Substitutions in an antibody Fv against a Novosphingobium protein

The target was a nuclear transport factor 2 family protein from an unclassified Novosphingobium.

Target sequence: MIGAKRDSVCGRRYSGGNTKGERLMPVTTEDYVAIADHLARYCWHVDEGNEEGWIALWAEDAVFAGVTPEPVQGREALRQIVRMGQASGPGKTRHVAANLMCDYQGGRDRVHASYYNYVTNWADGAKMTVMAMSKAQLVRSGEGWLIQRQDSAMLVA

Starting Fv, with heavy (HC) and light (LC) chains each numbered sequentially: VH: QVQLVQSGAEVVKPGASVKVSCKASGYKFLMYPLHWVRQAPGQGLEWIGSIFFVFLGSNYAQKFQGRATLTVDTSISTAYMELSRLRSDDTAVYYCTRADIFSKRTADVWGKGTTVTVSS VL: DIVMTQTPLSLSVTPGQPASISCKSSQSLLDSNGLDYLSWYLQKPGQSPQSLIYKASNRASGVPDRFSGSGSGTDFTLKISRVEAEDVGVYYCGQLDGLRITFGSGTKVEIK

Predicted starting complex, target first:
Amino acid sequence: MIGAKRDSVCGRRYSGGNTKGERLMPVTTEDYVAIADHLARYCWHVDEGNEEGWIALWAEDAVFAGVTPEPVQGREALRQIVRMGQASGPGKTRHVAANLMCDYQGGRDRVHASYYNYVTNWADGAKMTVMAMSKAQLVRSGEGWLIQRQDSAMLVA
Amino acid sequence: QVQLVQSGAEVVKPGASVKVSCKASGYKFLMYPLHWVRQAPGQGLEWIGSIFFVFLGSNYAQKFQGRATLTVDTSISTAYMELSRLRSDDTAVYYCTRADIFSKRTADVWGKGTTVTVSS
Amino acid sequence: DIVMTQTPLSLSVTPGQPASISCKSSQSLLDSNGLDYLSWYLQKPGQSPQSLIYKASNRASGVPDRFSGSGSGTDFTLKISRVEAEDVGVYYCGQLDGLRITFGSGTKVEIK
Repeated sequence: MIGAKRDSVCGRRYSGGNTKGERLMPVTTEDYVAIADHLARYCWHVDEGNEEGWIALWAEDAVFAGVTPEPVQGREALRQIVRMGQASGPGKTRHVAANLMCDYQGGRDRVHASYYNYVTNWADGAKMTVMAMSKAQLVRSGEGWLIQRQDSAMLVA
Repeated sequence: QVQLVQSGAEVVKPGASVKVSCKASGYKFLMYPLHWVRQAPGQGLEWIGSIFFVFLGSNYAQKFQGRATLTVDTSISTAYMELSRLRSDDTAVYYCTRADIFSKRTADVWGKGTTVTVSS
Repeated sequence: DIVMTQTPLSLSVTPGQPASISCKSSQSLLDSNGLDYLSWYLQKPGQSPQSLIYKASNRASGVPDRFSGSGSGTDFTLKISRVEAEDVGVYYCGQLDGLRITFGSGTKVEIK
């Protein structure tokens, strides 16, 4: 985690507000690690075809958007993401979530996370299929977190 | 607006290969799988296979496994279906179609078809 | 592999009269959400197929309300409340399951 500064250069801690003027606070080390683990499970579950494990990471009314023609809404509809990955090459697709930044949003029970998603396919050599910039809203649920919304933008034209 | 434009009719000899193209416009090509379906004269629709560019994954009907090859060129939003070792019973109209796989789960846009005639 | 059987194979209808087409699948098409992802397609003479009904009962954009779909699980029906001349063609049921499509055998609808 990069330390806080008021300059616009590298090493600046996020202390600015969101578009609503709310102060953003970097998450605690404990919450950062929990969210990083959550996103790692996201990648492993989608890649291994574990539908139940994957949908359990999302809120019941969650939204997945930006890499599908229409937003996918609802935990049960999200199963199709796993099924599409499996249909495209069982065991040969790998998702990697990297460059995670997390800030509390209006309190300690809501987090805005930004990360890259790399998707590769190994069915015929190593090929990167998607590079996406993802933004997620996470909500605290008991001792863990749930993804309420993920918006991704693919770097392909 | 949304269109799938297919290459022109082909006449080929038995044993040869044919490659049919399907150029997409009016939508984000990367976000939809493309399916290939054929129809022999007087017959019903027969699914050949599909390709989804996001995962570079292909699926084929058992009958076409090893004979059909689906590819894409994303720079020109074009998909291709190649069928090898052609026989007379491969004479058909070959369609490409776009699938909406998340909300409607239907083939919602169809090309006009490419007639492939296999004759000696 | 799912097999989809349509009945009848052909149907001759007086204009203005109803028509009904059955599609039976060898396995349930019901998903874990209680939704059936069965589609109906119409291929008019000399044309490509077009989407008519999706998710068993939803009309595609621009499809007249005289077309209706019903059924669940393994048994599905397409009804045309009043057949018109433009409704002539071959009707196919189909299931899109991920990256695979299964089509029914087709039902040819003709005017008298």

All structures and binding effects were predicted by computer, and none was measured.

The first mutant combined HC G57L and HC F102K. In CDR-H2, Gly57 had grazed target Ser88, while Phe102 in CDR-H3 had packed against target Thr68, Val72, Gln80, Ile81 and Met84. Following these substitutions, predicted binding was reduced, and the starting design stayed. The mutant could not be placed with confidence. A charge on that largely nonpolar patch could be costly, but neither substitution was tested alone.

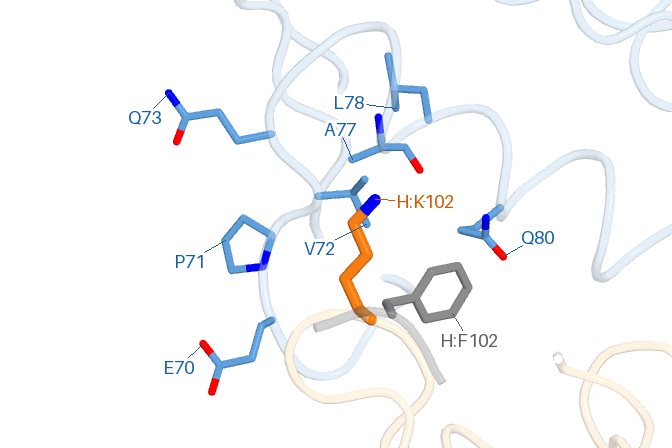
HC F102K overlaid on the starting pose near target Val72 and Gln80, with the old side chain gray, the new one orange and the target blue. Dashes in these pictures mark polar contacts in a single prediction; the text follows the consensus of the predictions, so the two can differ.

HC F53L changed a CDR-H2 residue with no steady target contact. The mutant was predicted to perform like the running best and was not kept. The leucine brushed target Thr129, while HC Val54 lost its backbone hydrogen bond to that residue and HC Phe55 left target Gly85 and Ser88. The ring seemed dispensable in this background.

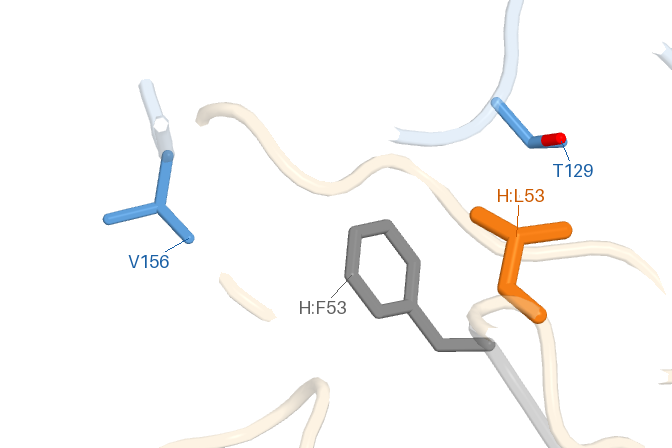
HC F53L with target Thr129 and Val156.

HC L56V shortened a CDR-H2 side chain resting on target Lys127 and Thr129. The computed effect was favorable, making this the running best. The valine packed against target Val119, Thr120, Asn121, Met128 and Val130, and took over from HC Phe55 in making a backbone hydrogen bond to Asn121. HC Phe53, Val54 and Phe55 also gained nonpolar partners. A compact side chain probably let the loop settle against the target's strands.

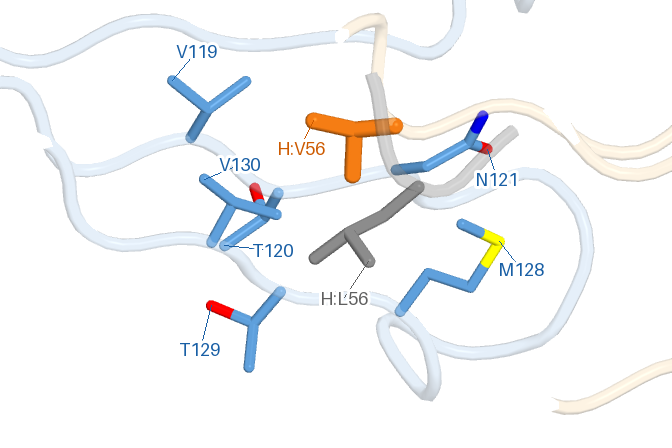
HC L56V with target Val119, Asn121, Met128 and Val130, the earlier binder superposed on the mutant's pose.

Next door, HC F55L removed a ring lying against helical target residues Ile81, Met84 and Gly85. Following this substitution, modelled binding was weaker, so the phenylalanine stayed. Of those partners leucine retained only Met84, and HC Phe53 lost target Val130. Leucine was probably too small to cover the same surface.

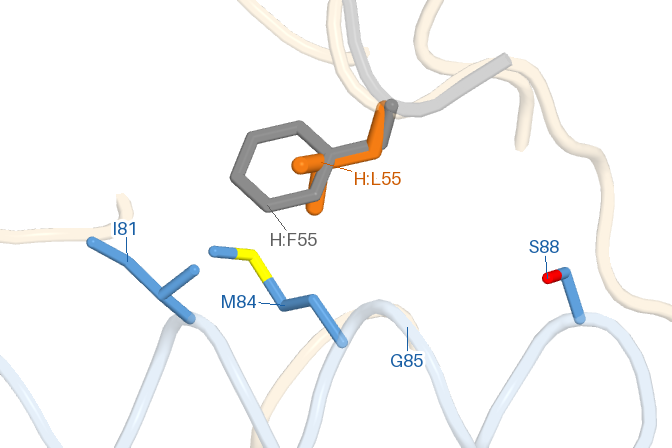
HC F55L with target Ile81, Met84 and Gly85.

HC Y32F took the hydroxyl off a CDR-H1 ring packed on target Pro69. The mutant was predicted to match the running best and was set aside. Phenylalanine made the same contact, suggesting that the hydroxyl added little.

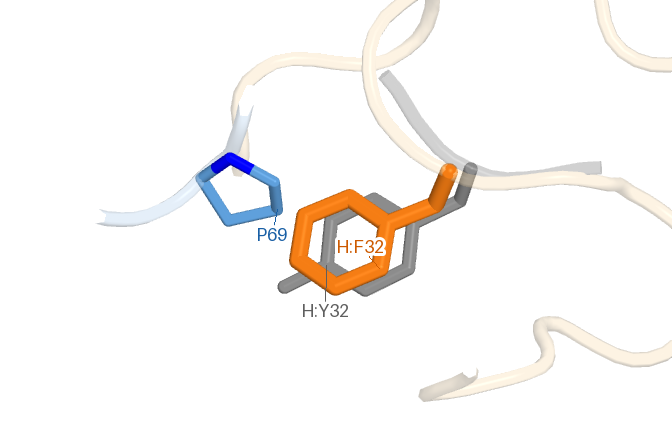
HC Y32F with target Pro69.

HC F53W enlarged a side chain that by now packed on target Val130 and Met154. The computed effect was unfavorable, and it was dropped. Tryptophan merely skimmed target Thr129 and Met154, and HC residues 54 to 56 each lost some packing. The indole may have been too bulky for the loop to stay seated.

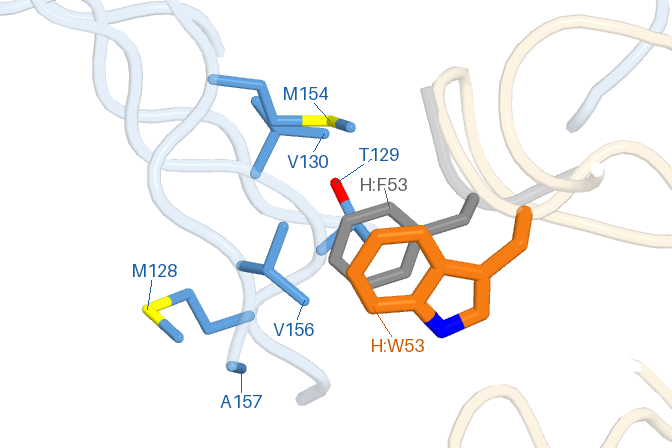
HC F53W with target Thr129, Val130 and Met154.

HC I51M replaced a CDR-H2 residue touching target Met128. Following this substitution, predicted binding fell, and isoleucine was retained. Methionine found no steady contact, and HC Phe53 again lost target Val130. The stiffer, branched isoleucine may have braced the loop.

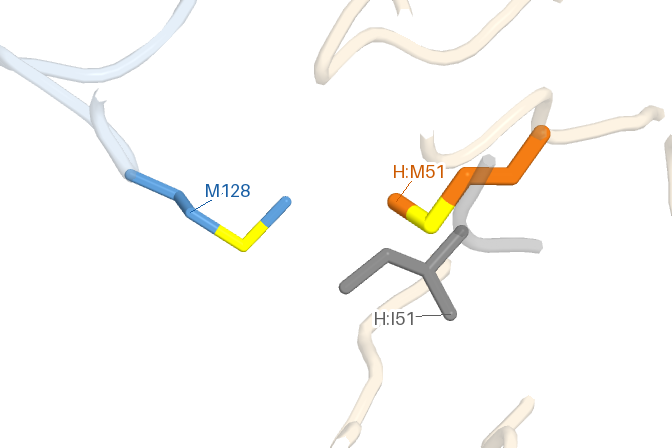
HC I51M with target Met128.

In CDR-H1, HC M31N changed a residue lying along the target loop at Val67, Thr68 and Pro69. The mutant was predicted to outperform the running best and replaced it. Asparagine still packed on Val67 and Thr68 and added a hydrogen bond to the Thr68 backbone, while HC Phe55 reached target Phe64 and Val67. A short amide probably suited the loop's exposed backbone better than methionine did.

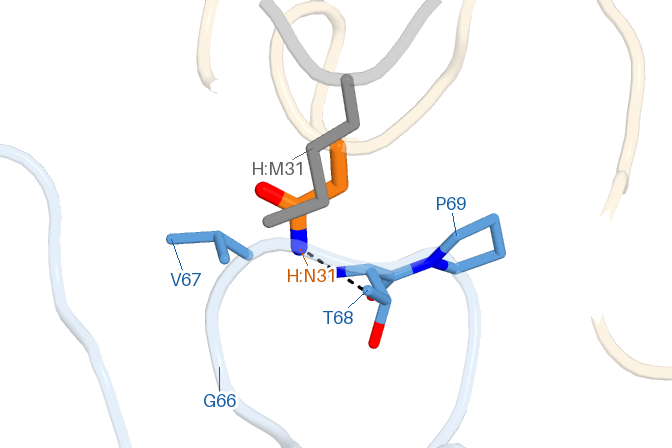
HC M31N with target Gly66 through Pro69.

HC G57M and LC G98F came together. HC Gly57 had only lightly touched target Met84, Ser88 and Met128, and LC Gly98, in CDR-L3, had made a backbone hydrogen bond to target Gln80. The pair was computed to be favorable, and both were carried forward. The methionine packed on target Met84, Gly85 and Ser88, and the phenylalanine on Gln80, Arg83 and Met84. HC Asn31 also gained a hydrogen bond to the backbone of target Gly66. Both new side chains plausibly filled space along the target helix, though their contributions could not be separated.

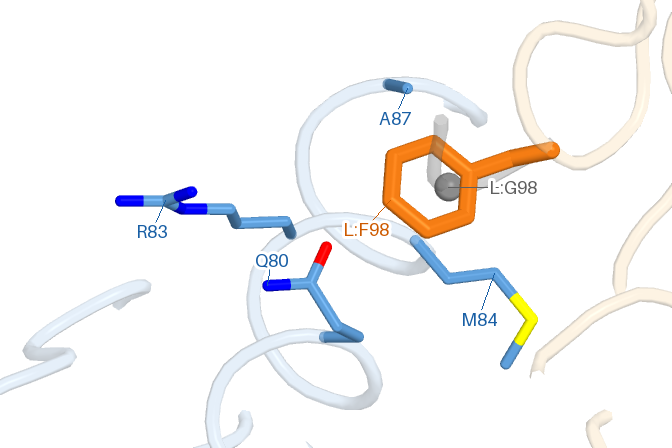
LC G98F with target Gln80, Arg83 and Met84.

HC F52Y added a hydroxyl to a CDR-H2 ring resting on target Met84. Following this substitution, predicted binding was essentially unaltered, and it was not adopted. Tyrosine kept that packing while nearby contacts with target Ser88 were reshuffled. The hydroxyl apparently found no partner.

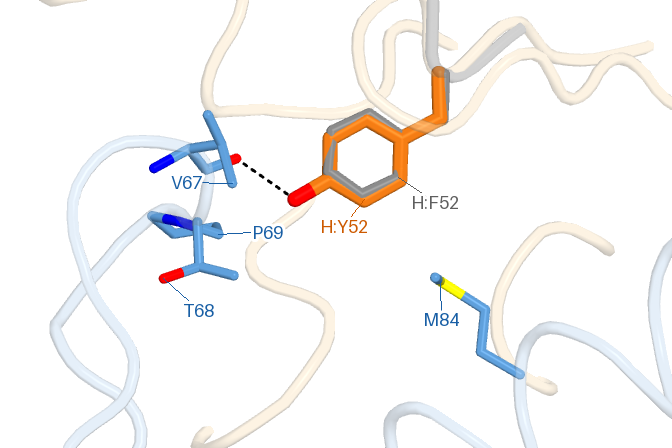
HC F52Y with target Val67, Pro69 and Met84.

LC D31I replaced a CDR-L1 aspartate that had no steady target contact. The mutant was expected to bind about as well as the running best, which stayed. Isoleucine found no lasting contact either, so this position probably contributed little.

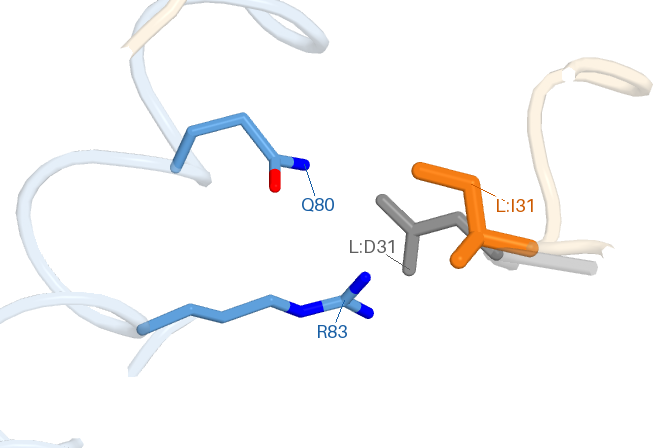
LC D31I with target Gln80 and Arg83.

HC M57T was paired with LC L99H. The methionine had covered target Met84, Gly85 and Ser88, and the CDR-L3 leucine had packed on Met84. The modelled effect was unfavorable, and neither was kept. Histidine hydrogen-bonded to the Met84 backbone and packed along the helix, and LC Asp31 formed a salt bridge with target Arg83. Threonine, however, made only glancing contacts, and HC Leu30, Ile51 and Phe55 lost packing. Those losses may have outweighed the polar gains, but neither substitution could be singled out.

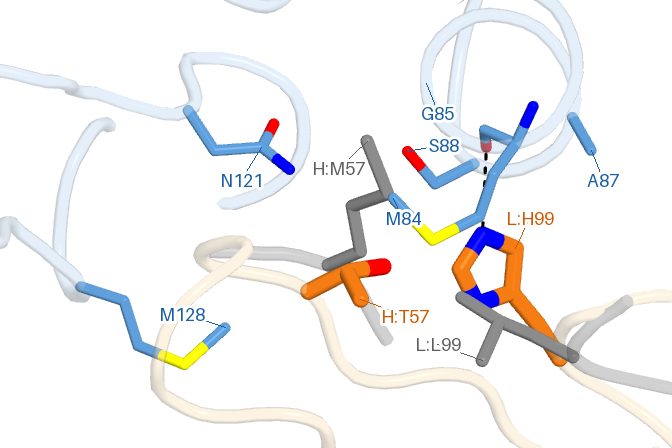
HC M57T and LC L99H with target Met84, Gly85, Ala87 and Ser88.

HC N31F came with HC V56I. The asparagine had hydrogen-bonded to the backbone of target Gly66 and Thr68, and the valine had sat among target Val119, Asn121 and Met128 through Val130. Following these substitutions, predicted binding was greatly reduced, and both were discarded. The pose shifted, with phenylalanine spreading over the target loop and Met154 without those hydrogen bonds, and isoleucine left with no steady contact. Crowding at HC 56 would fit the earlier leucine result, although either substitution could have moved the binder.

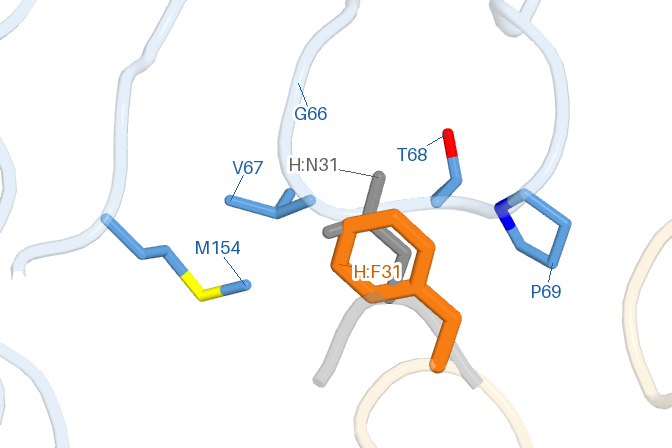
HC N31F with target Gly66 through Pro69 and Met154.

HC V54A trimmed a CDR-H2 residue packed on target Val67 and Met154. The mutant was predicted to surpass the running best and took its place. Alanine kept both contacts, HC Asn59 gained a hydrogen bond to the backbone of target Ser88, and framework HC Thr74 reached target Val156. Less bulk perhaps allowed a closer fit.

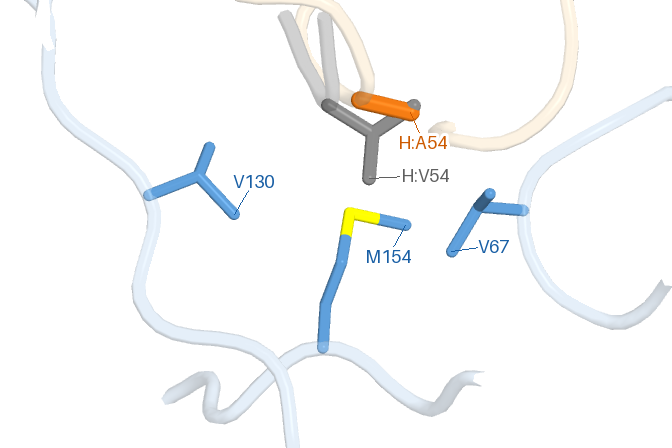
HC V54A with target Val67, Val130 and Met154.

HC N31K replaced the amide bonded to the backbone of target Gly66 and Thr68. The computed effect was unfavorable, so asparagine remained. Lysine kept the Gly66 bond and reached Pro69 but lost the Thr68 bond, while HC Phe102 came away from target Gln80 and Ile81. The long side chain probably could not reproduce the amide's geometry.

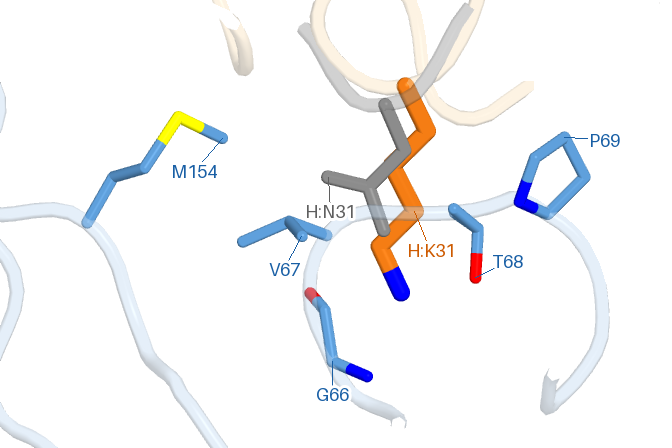
HC N31K with target Gly66, Thr68 and Pro69.

HC Y32W was combined with HC F102I. The tyrosine had rested on target Pro69, and the phenylalanine on target Thr68, Gln80, Ile81 and Met84. Following these substitutions, predicted binding was about the same, and neither was adopted. Tryptophan stayed on Pro69, and isoleucine packed on Val72 and Gln80. New packing of HC Phe55 on Ile81 and HC Asp100 on Pro69 may have compensated, though opposing effects of the two substitutions could not be excluded.

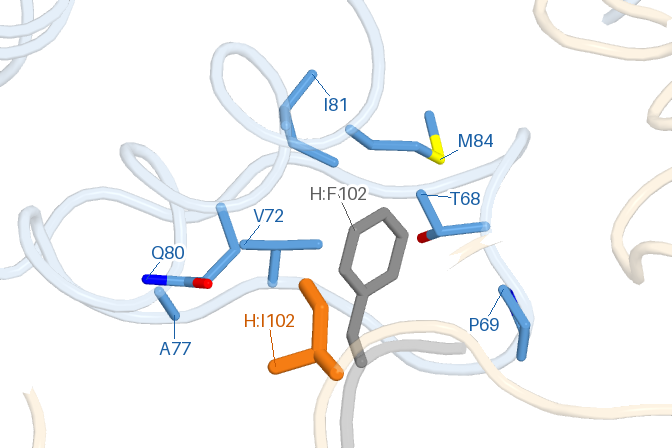
HC F102I with target Val72, Gln80, Ile81 and Met84.

The best design overall carried HC M31N, V54A, L56V and G57M together with LC G98F. It was predicted to bind far better than the starting Fv, with a confidently modelled interface.

Final sequence: VH: QVQLVQSGAEVVKPGASVKVSCKASGYKFLNYPLHWVRQAPGQGLEWIGSIFFAFVMSNYAQKFQGRATLTVDTSISTAYMELSRLRSDDTAVYYCTRADIFSKRTADVWGKGTTVTVSS VL: DIVMTQTPLSLSVTPGQPASISCKSSQSLLDSNGLDYLSWYLQKPGQSPQSLIYKASNRASGVPDRFSGSGSGTDFTLKISRVEAEDVGVYYCGQLDFLRITFGSGTKVEIK

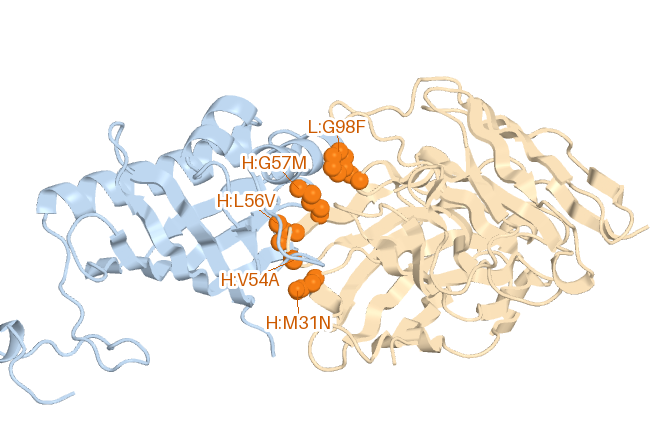
The final complex, with the target pale blue, the binder pale orange and the side chains that differ from the start as orange spheres.

For this target, the predictions favored nonpolar cover of the helix around Met84, supplied by HC Phe52, Phe55, Met57 and Phe102 and LC Phe98 and Leu99, although HC Met57 and LC Phe98 were only introduced together. Against the target's strands they favored a compact CDR-H2, with alanine at HC 54 and valine at HC 56, supported by Ile51 and Phe53. At HC 31 they favored a short amide able to hydrogen-bond to the backbone of target Gly66 and Thr68, while any of the aromatic rings tried at HC 32 sat on target Pro69.

The predictions argued against extra bulk at HC 53, 54 and 56, a long side chain at HC 31, methionine at HC 51 and leucine in place of the ring at HC 55. Less certainly, because they appeared only in pairs, they also argued against lysine at HC 102 and polar replacements at HC 57 and LC 99.